# Mutating a minibinder against acylphosphatase

The target is acylphosphatase from Petrotoga mobilis. Its site spans one face of a helix, a strand residue and nearby loops, mixing hydrophobic side chains with arginines and glycines.

Target sequence: MVCKRWILYGRVQGVGLRHFLRVHGVRLQLEGYVRNLPDGSVEVVAQGEKEKVLKLKTIILQGNGFSRLEDVQEEDFPIGNYGSFHIEY

Starting minibinder, 94 residues: SFEEIIMQLLSIVDELWDQLPEVTLEDVEELFEIFRRAKNRGESLEALLEKLIAFIEKVAEEDGLSKEALEELKRRIRRVISKNPDFEEPLKKQ

The binder meets this site with its first two helices and the loop between them. Each design mutates the binder, starting from the running best. All structures and binding outcomes here come from computation, and none has been measured.

## Ile5Phe and Met7Leu

What do Ile5Phe and Met7Leu do in the first helix?

Prediction: Predicted affinity stays about level, and the start remains the running best. Position 5 makes no steady target contact with either side chain. Leu7 keeps methionine's packing against the target's Arg11 and Phe66 but loses Val15, while binder Asp14 gains a hydrogen bond to the backbone of target Gly16.

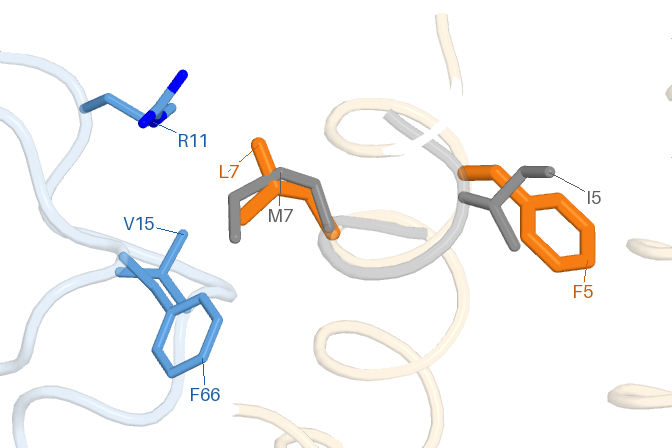
Met7Leu and Ile5Phe with target Arg11, Val15 and Phe66; old side chains are gray, new ones orange and target residues blue. Only one of the repeated predictions is pictured each time, with dashes for its possible hydrogen bonds; some don't hold up in repeat predictions, and the text doesn't count them.

## Ile6Leu

Does moving a side-chain branch, with Ile6Leu, matter?

Prediction: The calculation finds little difference, and the mutation is not kept. Both isomers reach from the first helix to target Phe66, suggesting that this contact tolerates either shape.

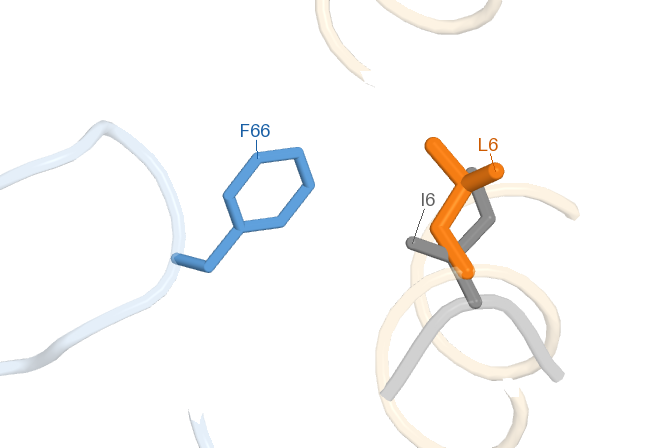
Ile6Leu beside target Phe66.

## Trp17Thr and Leu25Phe

What if Trp17Thr removes an aromatic side chain from the first helix while Leu25Phe adds one to the second?

Prediction: The design is far less likely to bind, by the model, and is dropped. Trp17 originally rests against target His19, and Leu25 against target Arg22, Val23 and Val26. The mutant cannot be placed reliably, so lost packing and crowding are only possible explanations.

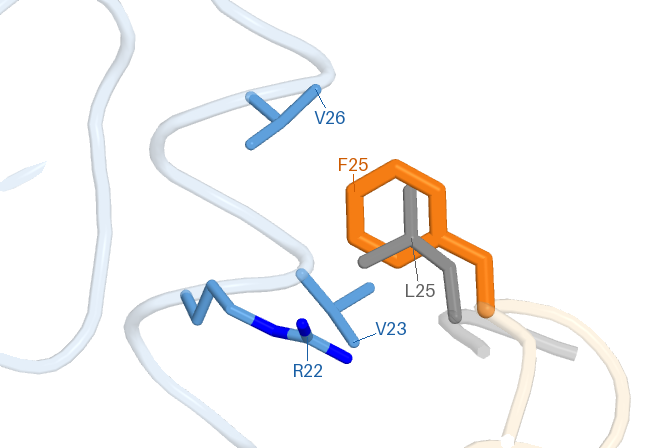
Leu25Phe with target Arg22, Val23 and Val26.

## Val23Ile

How does the binder's connecting loop take Val23Ile?

Prediction: The design comes out about even in the prediction and is set aside. The backbone hydrogen bond from binder Val23 to target Arg22 gives way to a glancing contact. Binder Asp14 gains a hydrogen bond to the target's Gly16 backbone, which may compensate.

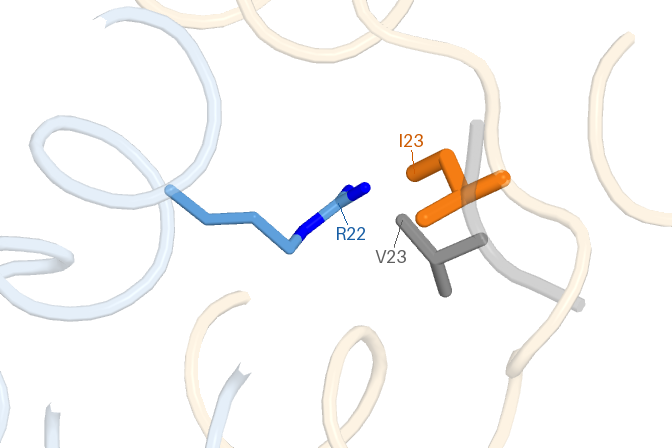
The binder's Val23Ile beside target Arg22.

## Asp18Ser and Phe32Tyr

What follows from Asp18Ser in the first helix and Phe32Tyr in the second?

Prediction: The calculation strongly disfavors the pair, and neither is kept. In the running best, Asp18 forms a salt bridge with target Arg18 and touches Tyr89, while Phe32 nestles among target Gly16, Phe20, Asn64 and Phe66. No dependable mutant complex emerges. Removing the charge or burying a hydroxyl could each be costly.

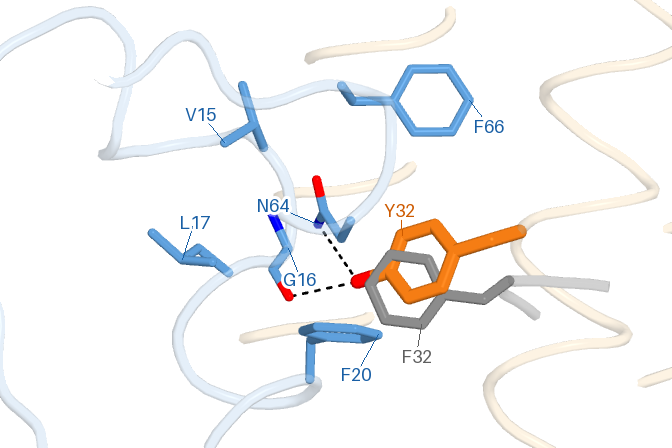
Phe32Tyr among target residues including Gly16, Phe20, Asn64 and Phe66.

## Leu10Arg and Leu25Ile

Suppose each of these helices gives up a leucine, through Leu10Arg and Leu25Ile. What happens?

Prediction: Predicted affinity falls steeply, so the start stands. Leu10 had packed against target Phe66, and Leu25 against target Arg22, Val23 and Val26. Arginine may put charge where a hydrophobic group belongs, but the mutant's placement is uncertain and isoleucine could contribute too.

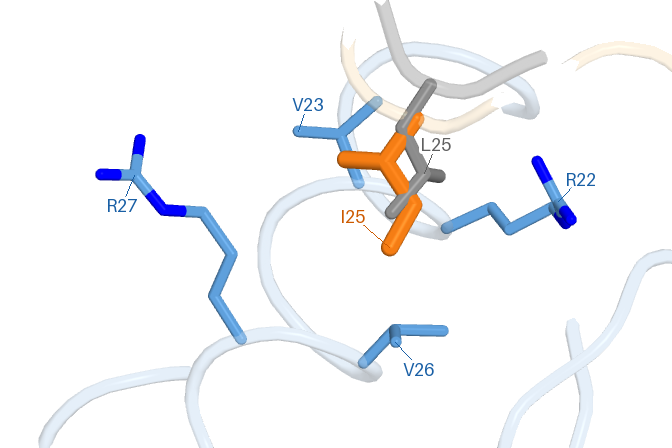
Leu25Ile with target Arg22, Val23, Val26 and Arg27.

## Leu25Tyr and Ile81Val

What about Leu25Tyr, paired with Ile81Val in the fourth helix?

Prediction: The design comes out ahead in the prediction and becomes the running best. Tyr25 retains target Val23 and exchanges Arg22 and Val26 for Arg27, whose flat charged group may suit an aromatic ring. Position 81 has no steady target contact before or after, though its contribution cannot be separated.

Elsewhere, binder Asp14 gains packing and a hydrogen bond at target Gly16, and binder Asp18 a hydrogen bond to target His19. Binder Val28 loses target His19, and binder Glu29 loses target Val23 and its salt bridge to Arg27.

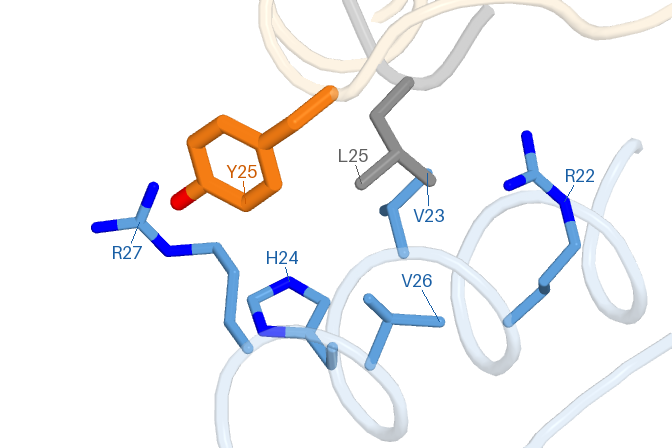
Leu25Tyr with target Arg22, Val23, His24, Val26 and Arg27.

## Asp14Val and Val28Leu

How do two more hydrophobic choices, Asp14Val and Val28Leu, fare?

Prediction: The predicted effect is strongly negative, and both are discarded. In the running best, Asp14 lies against target Gly14 and Gly16, hydrogen bonds to the latter's backbone and pairs with Arg18. Valine's side chain can make neither polar interaction, a plausible cause. Binder Val28 meets target Val23, where leucine might fit poorly, but the model offers no trustworthy arrangement to inspect.

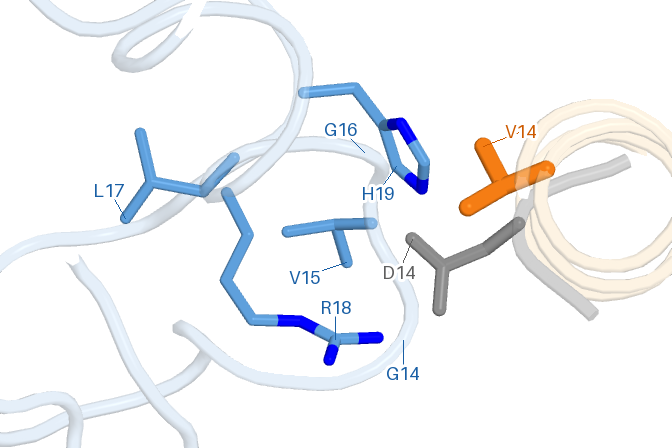
Asp14Val beside the target stretch from Gly14 to His19.

## Glu22Lys and Lys39Arg

What comes of Glu22Lys in the loop and Lys39Arg in the second helix?

Prediction: Binding is about as likely, by the model, and the running best stays. Lys22 loses glutamate's faint contact with target Arg22. Arg39 preserves the hydrogen bond to the target's Gly65 backbone and adds packing against Phe66, but approaches the positively charged Arg11. These effects may cancel.

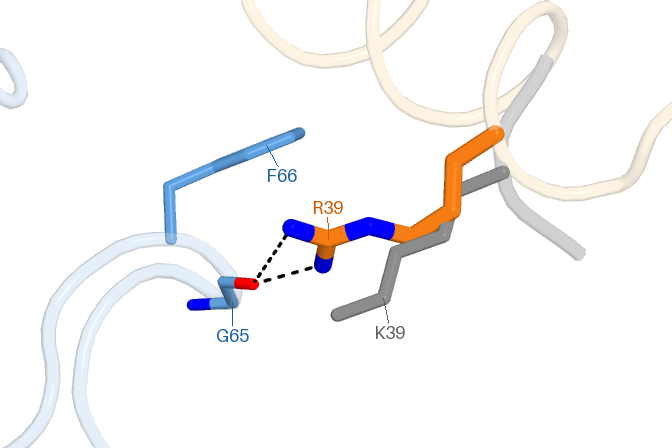
Lys39Arg with target Gly65 and Phe66.

## Met7Leu and Glu33Ala

What happens when Met7Leu accompanies Glu33Ala in the second helix?

Prediction: Predicted affinity rises, and both mutations carry forward. Leu7 again keeps target Arg11 and Phe66 while losing Val15, and position 33 has no steady target contact in either form. Binder Lys39 loses its hydrogen bond to target Gly65. The contacts do not explain the gain, and neither mutation is tested alone.

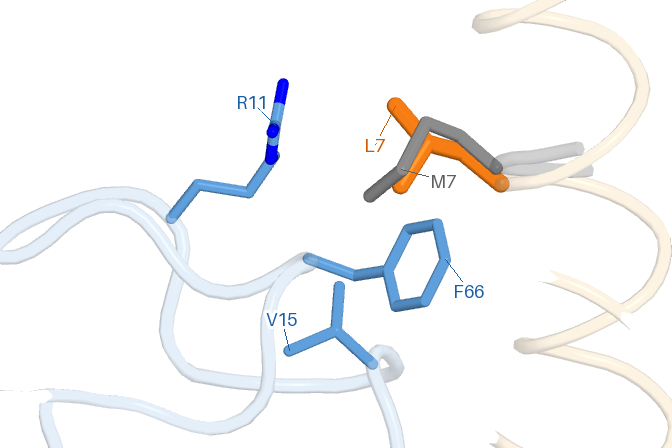
Met7Leu with target Arg11, Val15 and Phe66.

## Gly64Ser

Does Gly64Ser, in a binder loop, change anything?

Prediction: The calculation favors it, and it joins the running best. Neither residue makes steady contact with the target. Serine allows fewer backbone conformations than glycine and might steady the binder's fold, but that is conjecture.

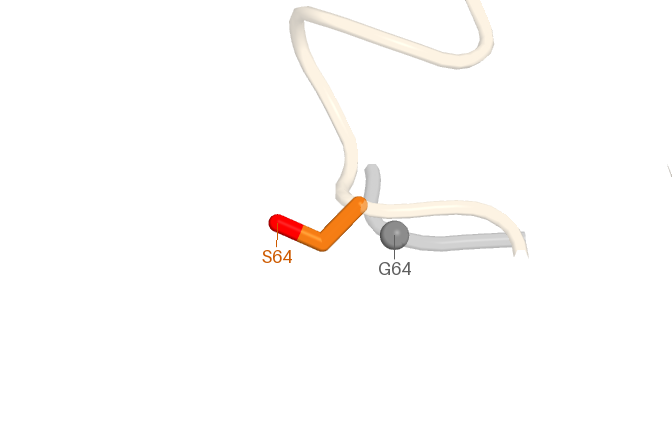
The binder's Gly64Ser, with no target residue near enough to draw.

## Phe35Leu and Ala69Lys

Where do Phe35Leu in the second helix and Ala69Lys in the fourth lead?

Prediction: The design is more likely to bind, by the model, and becomes the running best. Leu35 lies against target Phe66 as phenylalanine did, so that contact needs no ring. Position 69 has no steady partner on the target either way. A better fit at 35 or lysine's effect on the binder itself could be responsible.

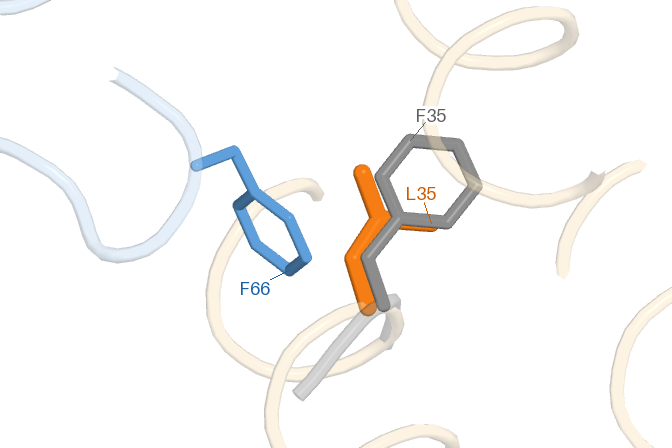
Phe35Leu beside target Phe66.

## Tyr25Arg and Phe32Tyr

How does the second helix respond to Tyr25Arg and Phe32Tyr?

Prediction: The design comes out far behind in the prediction and is dropped. Arg25 still touches target Val23 but brings a like charge near Arg27. Tyr32 keeps packing against target Phe20, Asn64 and Phe66, and hydrogen bonds to Asn64 and the Gly16 backbone. Meanwhile binder Leu7 and Lys39 lose their packing against target Phe66, and binder Val28 loses target Phe20.

Repulsion may contribute. Both designs containing Tyr32 fare badly, hinting that its hydrogen bonds do not repay burial of the hydroxyl, although neither isolates it.

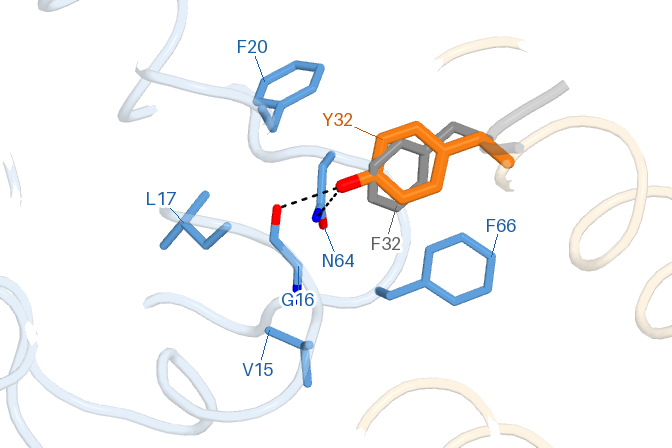
Phe32Tyr with target residues including Gly16, Phe20, Asn64 and Phe66.

## Leu10Gln and Glu22Arg

What should we expect from Leu10Gln with Glu22Arg?

Prediction: Predicted affinity falls sharply, and neither is kept. In the running best, Leu10 contacts target Val15 and Phe66, and Glu22 now forms a salt bridge with target Arg22. The mutant has no reliable placement. Charge reversal may hurt, but Lys22 was tolerated earlier, when that contact was faint, whereas both designs with a polar residue at 10 drop steeply. Suspicion therefore leans toward Gln10.

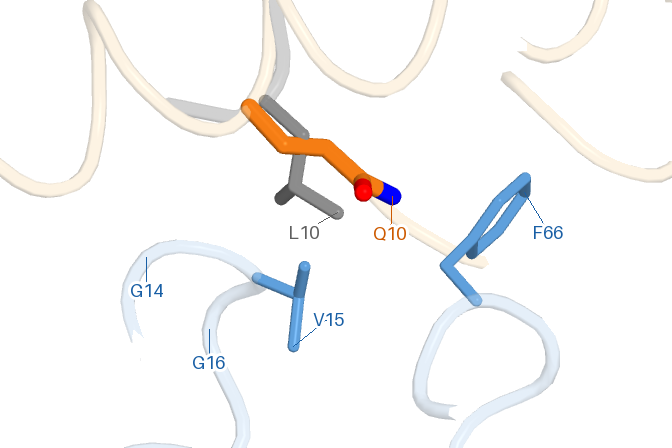
Leu10Gln, laid onto the earlier design's pose, with target Gly14, Val15, Gly16 and Phe66.

## Glu3Ala

What does Glu3Ala do near the start of the first helix?

Prediction: The predicted effect is negative, so Glu3 stays. Its salt bridge with target Arg11 disappears, and alanine supplies no steady contact. Binder Tyr25 gains packing against target His24, apparently too little to replace the charge pair.

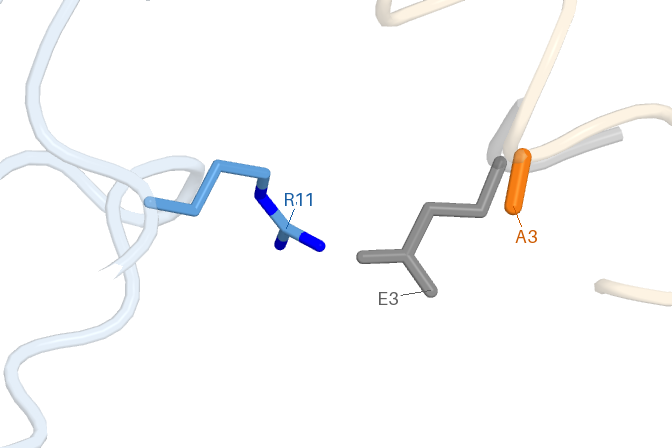
Glu3Ala beside target Arg11.

## Glu29Met and Lys39Arg

How do Glu29Met and Lys39Arg combine in the second helix?

Prediction: The predicted effect is roughly neutral, and neither carries forward. Met29 packs against target Phe20, where glutamate only grazed Phe20 and His24. Arg39 preserves lysine's current contacts with target Gly65 and Phe66. Binder Tyr25 gains target His24, but binder Glu3, Val28 and Arg36 lose their links to target Arg11, Phe20 and Asn64, respectively, perhaps offsetting the new packing.

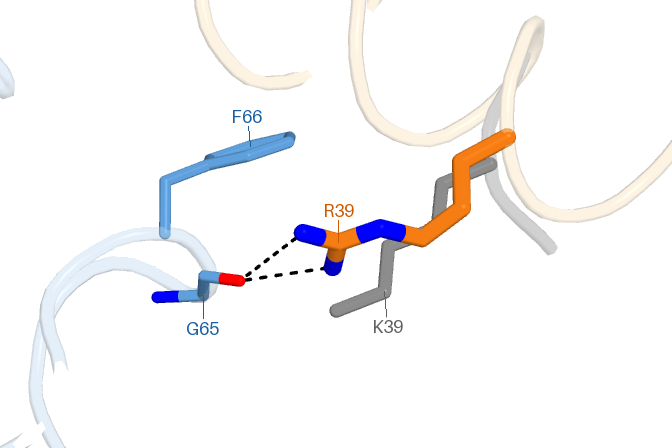
Lys39Arg beside target Gly65 and Phe66.

## Arg36Lys and Lys39Arg

What if Arg36Lys and Lys39Arg exchange two basic side chains along the second helix?

Prediction: Predicted affinity hardly moves, and the running best is unchanged. Both positions still touch target Phe66, and Arg39 keeps the hydrogen bond to target Gly65. Lys36 lacks arginine's bond to the target's Asn64 backbone, and binder Glu3 loses its salt bridge to target Arg11. The contacts do not show why these losses cost so little.

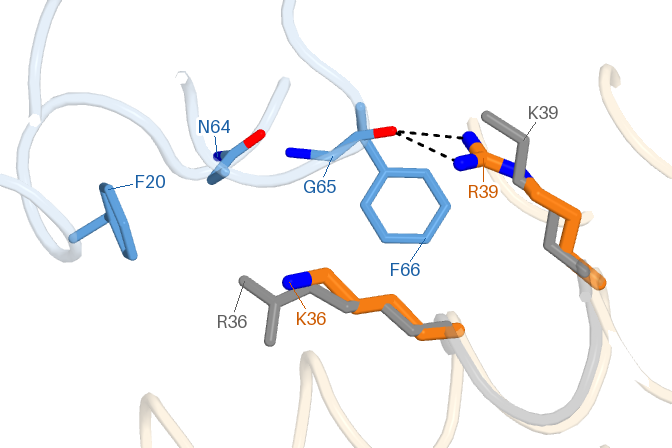
Arg36Lys and Lys39Arg with target Phe20, Asn64, Gly65 and Phe66.

## What this target wants from a binder

The overall best design carries Met7Leu, Leu25Tyr, Glu33Ala, Phe35Leu, Gly64Ser, Ala69Lys and Ile81Val. It comes out far ahead of the start in the prediction, with a confidently modelled interface.

Final sequence: SFEEIILQLLSIVDELWDQLPEVTYEDVEELFAILRRAKNRGESLEALLEKLIAFIEKVAEEDSLSKEKLEELKRRIRRVVSKNPDFEEPLKKQ

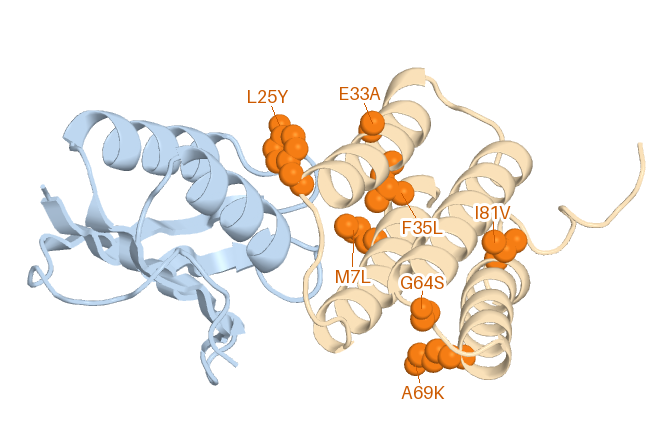
The final complex, with the target pale blue, the binder pale orange and side chains that differ from the start as orange spheres.

The predictions favor a hydrophobic surround for target Phe66, built from binder Ile6, Leu7, Leu10, Phe32 and Leu35, with long basic side chains at 36 and 39 along its edge. Against the target's helix, they favor keeping binder Trp17 on target His19, binder Val28 on target Phe20 and Val23, and binder Tyr25 on target Val23 and Arg27.

Around that packing, they favor acids facing arginines: binder Asp14 and Asp18 at target Arg18, and binder Glu3 at target Arg11. Of these, only Glu3 is tested alone, and its salt bridge can lapse in other designs without an overall penalty. Binder Ser64 shows that positions outside the interface can also matter.

The calculations argue against polar or charged residues at binder position 10, tyrosine at 32, arginine at 25, a small residue at 17 and removal of the acids at 14 and 18. Each of these cautions is inferred from paired mutations.